# Side-chain replacements in a minibinder for an Apiospora AA1-like domain-containing protein

Loops offer a binder few ready-made pockets, and much of this site on an AA1-like domain-containing protein from Apiospora consisted of loops. An alanine- and proline-rich segment, a few strands and a polar loop all lay within reach. The chemical problem was to cover the nonpolar surface without stranding polar groups away from water.

Target sequence (possibly one domain of the protein): MQFTFVAAAALFGAAMAAPAPQANEIHESLTITKFSARKTDLKGTLDGPVSHIDFQLIKSVEEGTMAFLCTADAAEGETGIKTGNNSYRCNGGTDNKNYAFSLKAVKDQSTFQLLMIHQTAPAFGYQANVEIPTYCRAGGAETMICDQVADVTADLHL

Starting 85-residue minibinder: EYSIILKVDDNGTLKLELEDEKGNKKILFQLKLGDKTYILNKKDVKEVVEAIKKIFPDIKIIREEIVEENKDGSIKEFKVIYEIQ

Folding the sequences together gives this model.
């Protein structure tokens, strides 16, 4: 009951002494499936830049499911996709209604840490931090291919 | 009084922040899609305010302020002042 308040309290941190607005918990749950990434594998290092990501984002609707294709590619002349606050749109969106993701980090060379985003208004939306464990294998000269080992649920919240 | 702040920063990142009575800020949402610099207009601000009301049903909005405008009249920073009911 009082933990509807938890998300708002976390936003204000310990330095905030006053009440914060309550937010709904989980806005929606999405399935990440068929995640695949490409990494540059220079000299057998598994820490090469991530040059490509693709996956499907599955949403349950009243009459079944919808699938969105989410992709990111390194820009021309660059070896890796941008990380951090840089986001890539999934297909099927409009001006201010988009599913998107960003790559935060790759943990232990094979677990991809993503921020999943559902923008529902210009500066408003819901998000989830998720980890995508993968199995990585050689994909040809100087390329590592990392494929998702099991579907992952993203529970989007404020 | 507490504030929710809607702004576009110098990098073109669209942000929604919460500010407490002491001025401490926490980012609630931000989005930077490629090289896009978002242009906030009055319709966009209205949509965000309506979304805030739906998500935070226990707040009472006291006032809305345009803190800063760009030269073209678009909004650079907008603030919603509220209290908890």
């Amino acid at each position: 009951m009082q933990f509807t308040f938890v998300a708002a309290a976390a936003l204000f941190g310990a330095a905030m002494a006053a009440p914060a607005p309550q937010a709904n918990e989980i806005h929606e749950s999405l399935t990440i499936t068929k995640f695949s990434a490409r990494k540059t594998d220079l000299k057998g290092t598994l820490d090469g830049p991530v040059s490509h990501i693709d996956f499907q984002l599955i949403k349950s609707v009243e009459e079944g499911t919808m699938a969105f294709l989410c992709t990111a590619d390194a820009a021309e002349g660059e070896t890796g996709i941008k990380t951090g606050n840089n986001s890539y749109r999934c297909n099927g969106g409009t001006d201010n209604k988009n599913y998107a993701f960003s790559l935060k980090a790759v943990k232990d060379q094979s677990t991809f840490q993503l921020l999943m985003i559902h923008q529902t208004a210009p500066a408003f939306g819901y998000q989830a931090n998720v980890e995508i464990p993968t199995y990585c294998r050689a994909g040809g000269a100087e390329t590592m291919i990392c494929d998702q080992v099991a579907d992952v649920t993203a529970d989007l919240h404020l | 009084e507490y504030s929710i702040i809607l702004k576009v920063d110098d990098n073109g990142t669209l942000k929604l922040e919460l500010e407490d009575e002491k001025g401490n800020k926490k980012i609630l949402f931000q989005l930077k899609l490629g090289d896009k610099t978002y242009i906030l207009n009055k319709k966009d601000v209205k949509e965000v305010v309506e979304a805030i009301k739906k998500i935070f049903p226990d707040i009472k909005i006291i006032r809305e302020e345009i803190v800063e405008e760009n030269k073209d009249g678009s909004i650079k920073e907008f603030k919603v002042i509220y209290e908890i009911q």

All structures and binding effects were computed with a model, not measured. Each design was compared with the parent sequence, meaning the best one found up to that point. Replacements always refer to the binder.

## L18M

L18M left computed binding about level. Leucine, on the binder's second strand, had no consistent partner, whereas the longer methionine reached target P21. That contact brought no evident benefit, and leucine stayed.

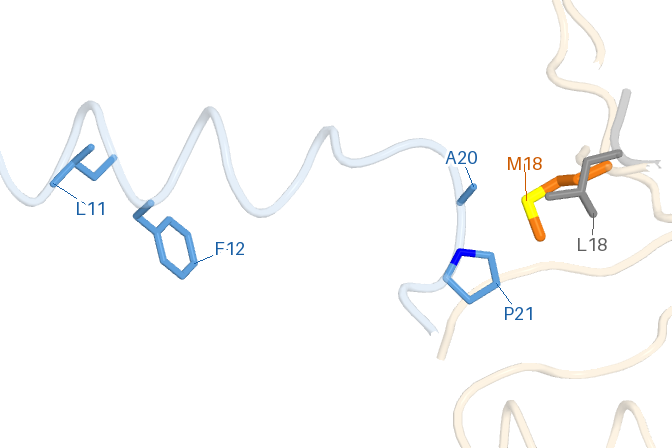
L18M near target A20 and P21, with the old side chain gray, the new one orange and target residues blue. Each close-up shows one of several predicted models, with close polar atoms joined by dashes; some don't hold up in repeat predictions, and the text doesn't count them.

## L31V

Computed binding went down with L31V. Leucine, on the third strand, had rested against target I117 and Q119. Valine is a carbon shorter and may have underfilled that space, but the design had no reliable pose in which to check. It was dropped.

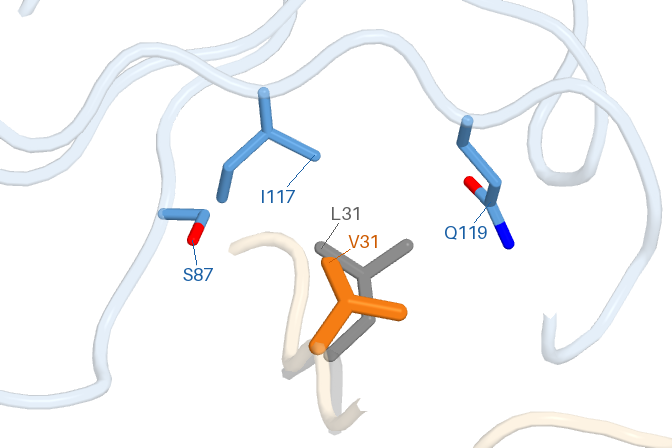
L31V beside target S87, I117 and Q119.

## L14M and D44N

Together, L14M and D44N made little difference to computed binding. Methionine on the second strand kept leucine's contacts with target P122 and A123, and asparagine on the helix still touched P122. Elsewhere, binder Y38 lost its hydrogen bond to target N96, and binder K36 approached the similarly positive target R89. Neither replacement was kept.

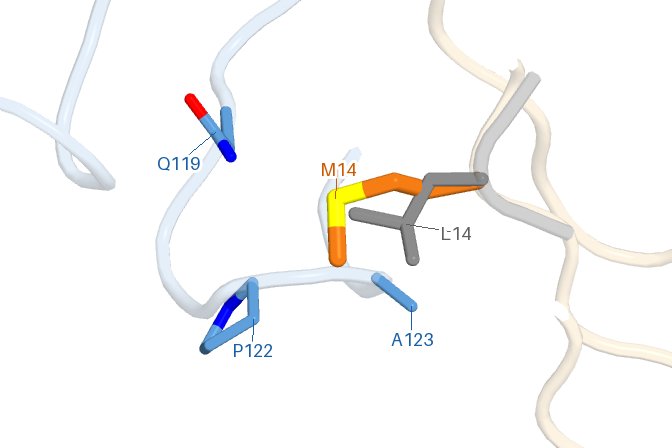
L14M beside target Q119, P122 and A123.

## N24Q

With N24Q, computed binding held steady. The third-strand asparagine had touched target M16, while the longer glutamine found no lasting partner, suggesting that this contact mattered little. The parent sequence stood.

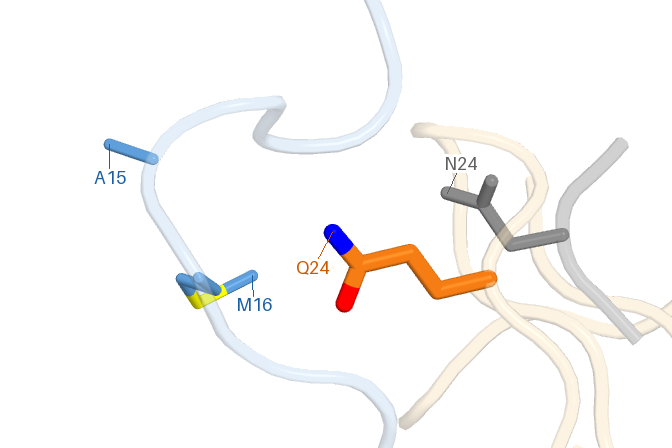
N24Q near target A15 and M16.

## F56W

F56W sent computed binding sharply up. In this binder loop, phenylalanine had met only target P21, but tryptophan spread across P19, A20 and P21. Proline rings stack well against aromatic faces, so the broader indole probably suited this segment. Binder L18 and D20 also gained contact with target A18, and binder E47 with target A121. This design became the parent sequence.

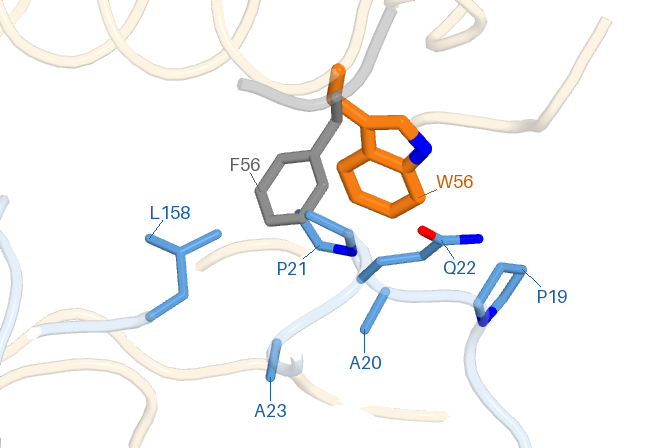
F56W with target P19, A20, P21 and L158.

## L28F

Computed binding scarcely moved with L28F. Leucine on the third strand had only grazed target Q127, whereas phenylalanine lay against the nonpolar P21, F124 and L158. Binder L18 meanwhile lost target A18. The contacts did not clearly explain the lack of gain, and leucine was retained.

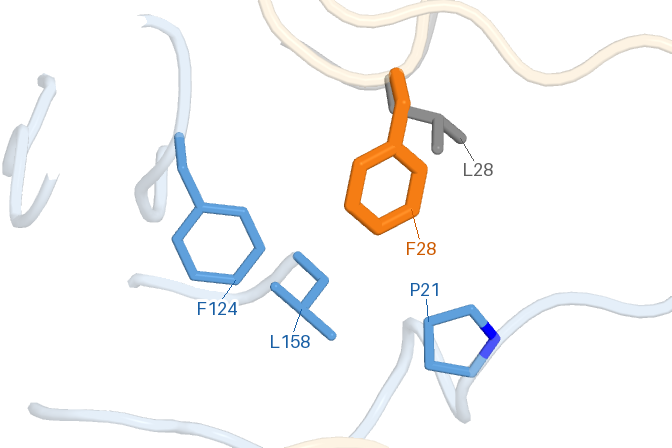
L28F among target P21, F124 and L158.

## E47I

E47I brought computed binding down. The helix glutamate had formed a salt bridge with target K97 and touched A121 and P122; isoleucine kept only P122. Binder L6 and L16 gained nonpolar contacts, while binder I52 lost target F124. Losing the charge pair was a plausible cause of the decline, and glutamate stayed.

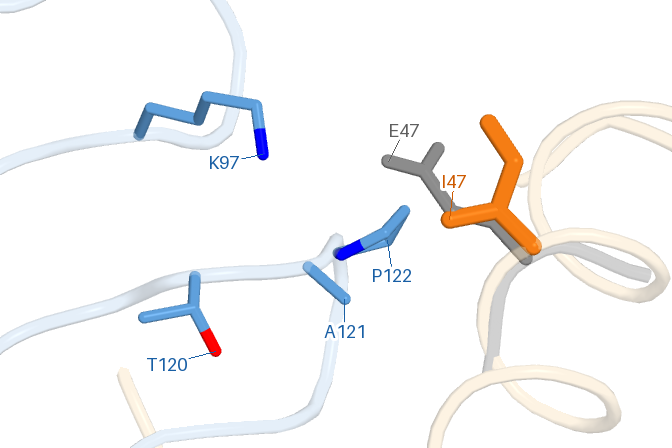
E47I near target K97, A121 and P122.

## K26R

K26R produced no real change in computed binding. This third-strand position kept its positive charge and traded contact with target M16 for A17, apparently an even exchange. It was not carried forward.

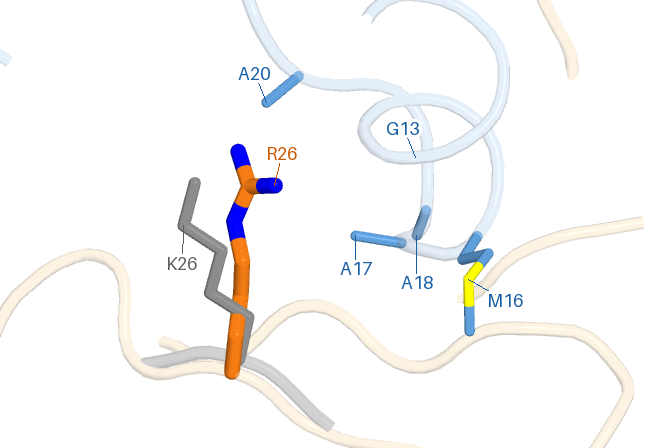
K26R alongside target M16, A17 and A18.

## L31I

Computed binding went up with L31I. Isoleucine kept leucine's contact with target Q119 but not I117, and binder I55 lost target L158, so the contacts did not explain the gain. Branching near the backbone suits strands, yet valine shares that feature and had lowered computed binding. The position may have needed both the branching and leucine's volume for its best fit. L31I joined F56W in the parent sequence.

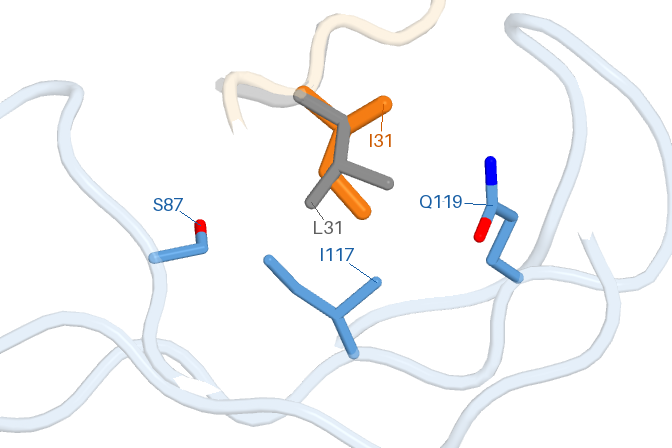
L31I beside target S87, I117 and Q119.

## I84V

After I84V, computed binding was much as before. The smaller valine, near the binder's C-terminus, still reached target P19, so the extra carbon seemed dispensable. Binder I55 regained target L158, while binder L18 lost target A20. The parent sequence was unchanged.

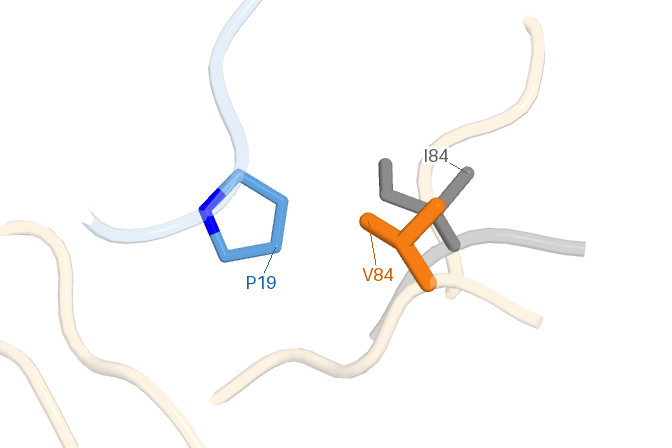
I84V next to target P19.

## L28Y

L28Y drove computed binding far down. Where leucine had brushed target Q127, tyrosine touched L158, and the binder's pose shifted. Binder Y2, L18 and I55 lost target A18, A20 and P21, respectively, although new contacts included a salt bridge from binder D35 to target K82. Phenylalanine had been tolerated in an earlier parent sequence, so the added hydroxyl may have fitted poorly in these nonpolar surroundings. The design was discarded.

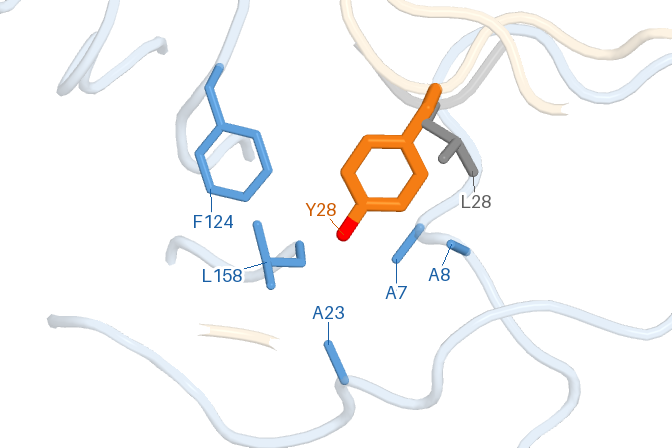
L28Y near target F124 and L158.

## F29M

Computed binding went steeply down with F29M. The third-strand phenylalanine had lain across target I117, Q119, A123, F124 and G125. Methionine kept most of these, exchanging Q119 for Q127, and binder L28 gained a backbone hydrogen bond to that same Q127. However, binder L18 and E47 lost target A20 and A121. A flexible chain probably could not substitute for a flat, rigid ring on this surface, and phenylalanine remained.

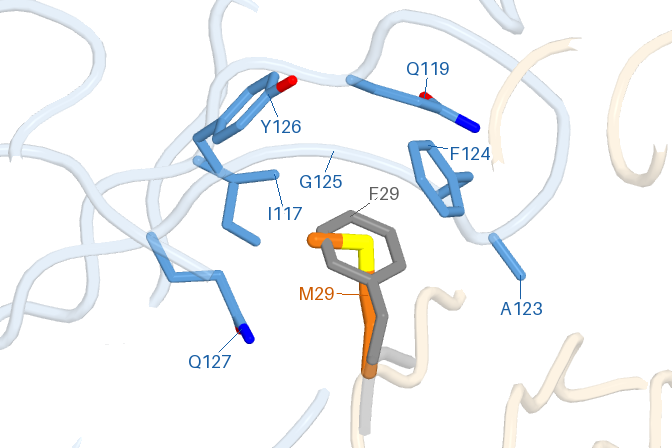
F29M against target I117, Q119, F124, G125 and Q127.

## L33F and I55V

The pair L33F and I55V moved computed binding up. In the loop after the third strand, phenylalanine kept leucine's contacts with target S87 and R89 and added Y88 and A100. On the helix, valine retained target P21 and F124 and added L158. Binder L16 also met target F124, and binder I31 met target I117. Fuller nonpolar packing was a reasonable explanation, though neither replacement was tested alone. Both entered the parent sequence.

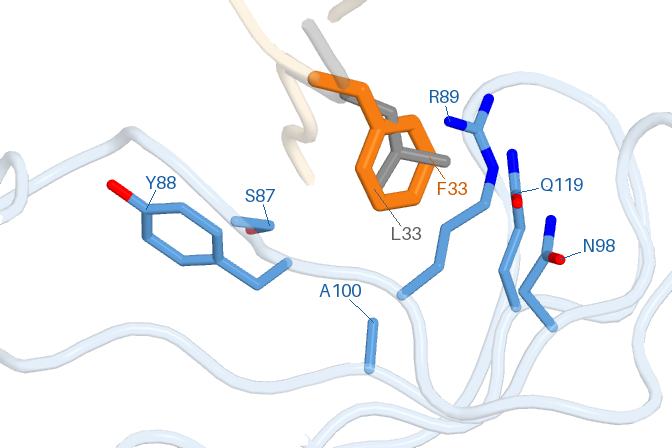
L33F with target S87, Y88, R89 and A100.

## Q30K

Q30K had no clear effect on computed binding. Lysine on the third strand still touched target N85 but lacked glutamine's hydrogen bond to it. A new backbone hydrogen bond between binder G34 and target N86 may have compensated. Glutamine was kept.

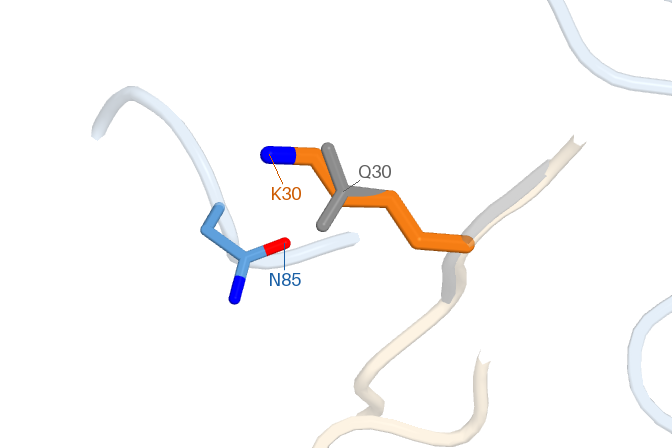
Q30K beside target N85.

## D44I and V48T

With D44I and V48T on the helix, computed binding went down. Isoleucine touched target P122 as aspartate had, while threonine left P122 for A123 and hydrogen-bonded to its backbone. Binder Y38 switched its hydrogen bond from target N96 to Q119, binder I31 lost Q119, and binder K36 neared target R89. This rearrangement may have outweighed the new bonds, but the two replacements could not be judged separately. Both were dropped.

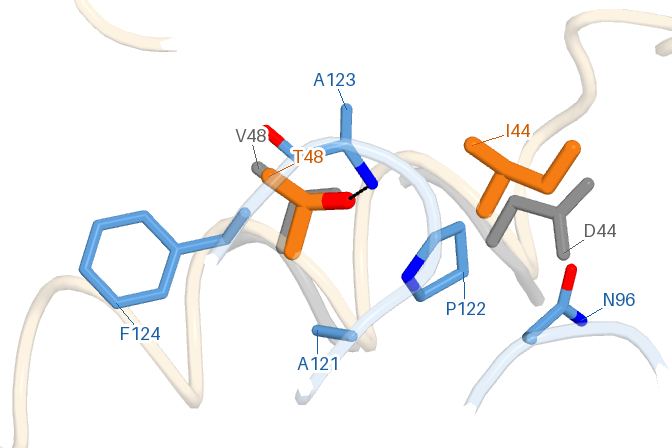
D44I and V48T around target P122 and A123.

## K36E

Computed binding stayed about the same with K36E. The loop lysine had no regular partner, whereas glutamate formed a salt bridge with target R89. Charge pairs near water often yield little, because each partner gives up some hydration, and that may have applied here. The replacement was not adopted.

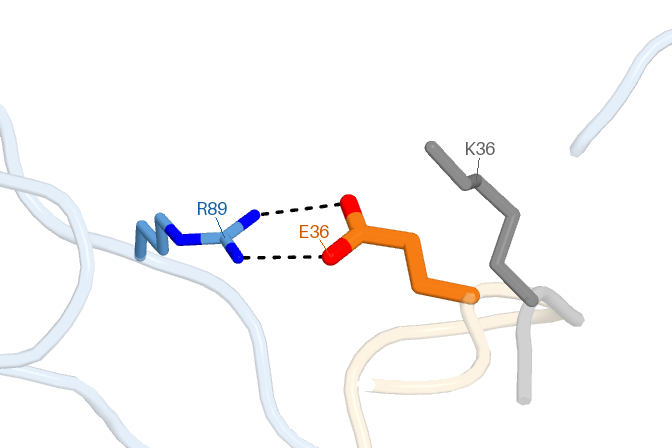
K36E with target R89.

## Q30K and I62L

Combining Q30K with I62L left computed binding essentially unchanged. Lysine again touched target N85 without a hydrogen bond, and binder G34 again bonded to target N86. Position 62, on the fourth strand, had no lasting target contact with either side chain. The parent sequence stayed as it was.

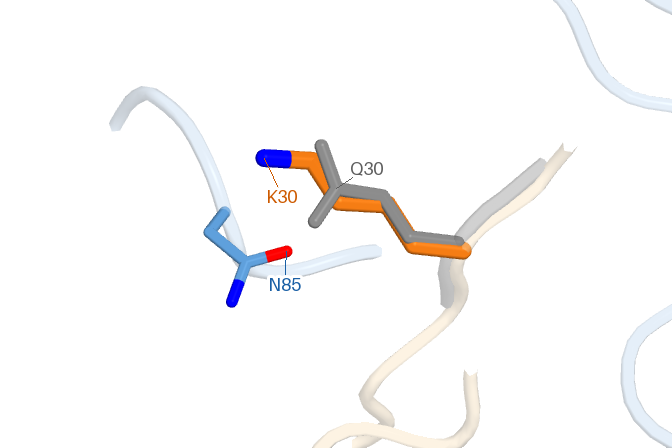
Q30K next to target N85, in the design that also carried I62L.

## What the target wants from a binder

The best design carried L31I, L33F, I55V and F56W. Its computed binding was far above that of the starting design, and its interface was predicted with confidence.

Final sequence: EYSIILKVDDNGTLKLELEDEKGNKKILFQIKFGDKTYILNKKDVKEVVEAIKKVWPDIKIIREEIVEENKDGSIKEFKVIYEIQ

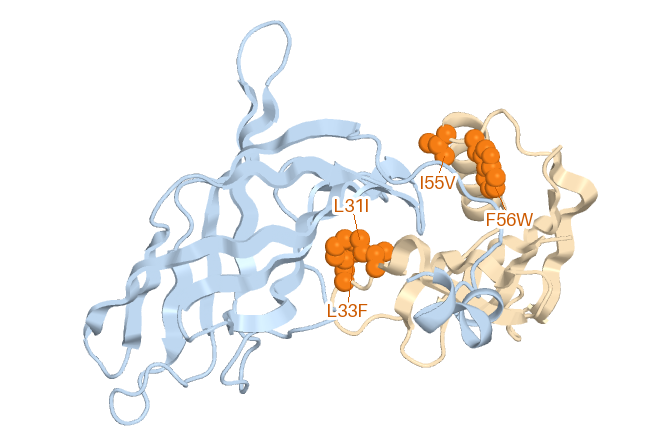
The final complex, with the target pale blue, the binder pale orange and side chains that differ from the start as orange spheres.

The predictions favored well-fitted nonpolar side chains at the core of the interface: tryptophan at binder position 56 over target P19 to P21, phenylalanine at 29 across target I117, Q119 and A123 to G125, and isoleucine at 31 beside target I117 and Q119. They also favored, as a pair, phenylalanine at 33 against the target's S87 to R89 loop and valine at 55 near target P21, F124 and L158. Among polar residues, glutamate at binder position 47, able to pair with target K97, was worth keeping.

The predictions argued against methionine at binder position 29, tyrosine at 28, valine at 31, isoleucine at 47, and D44I combined with V48T. Other replacements that added a contact or a salt bridge often left computed binding level, so shape and placement appeared to matter more than simply touching more of the target.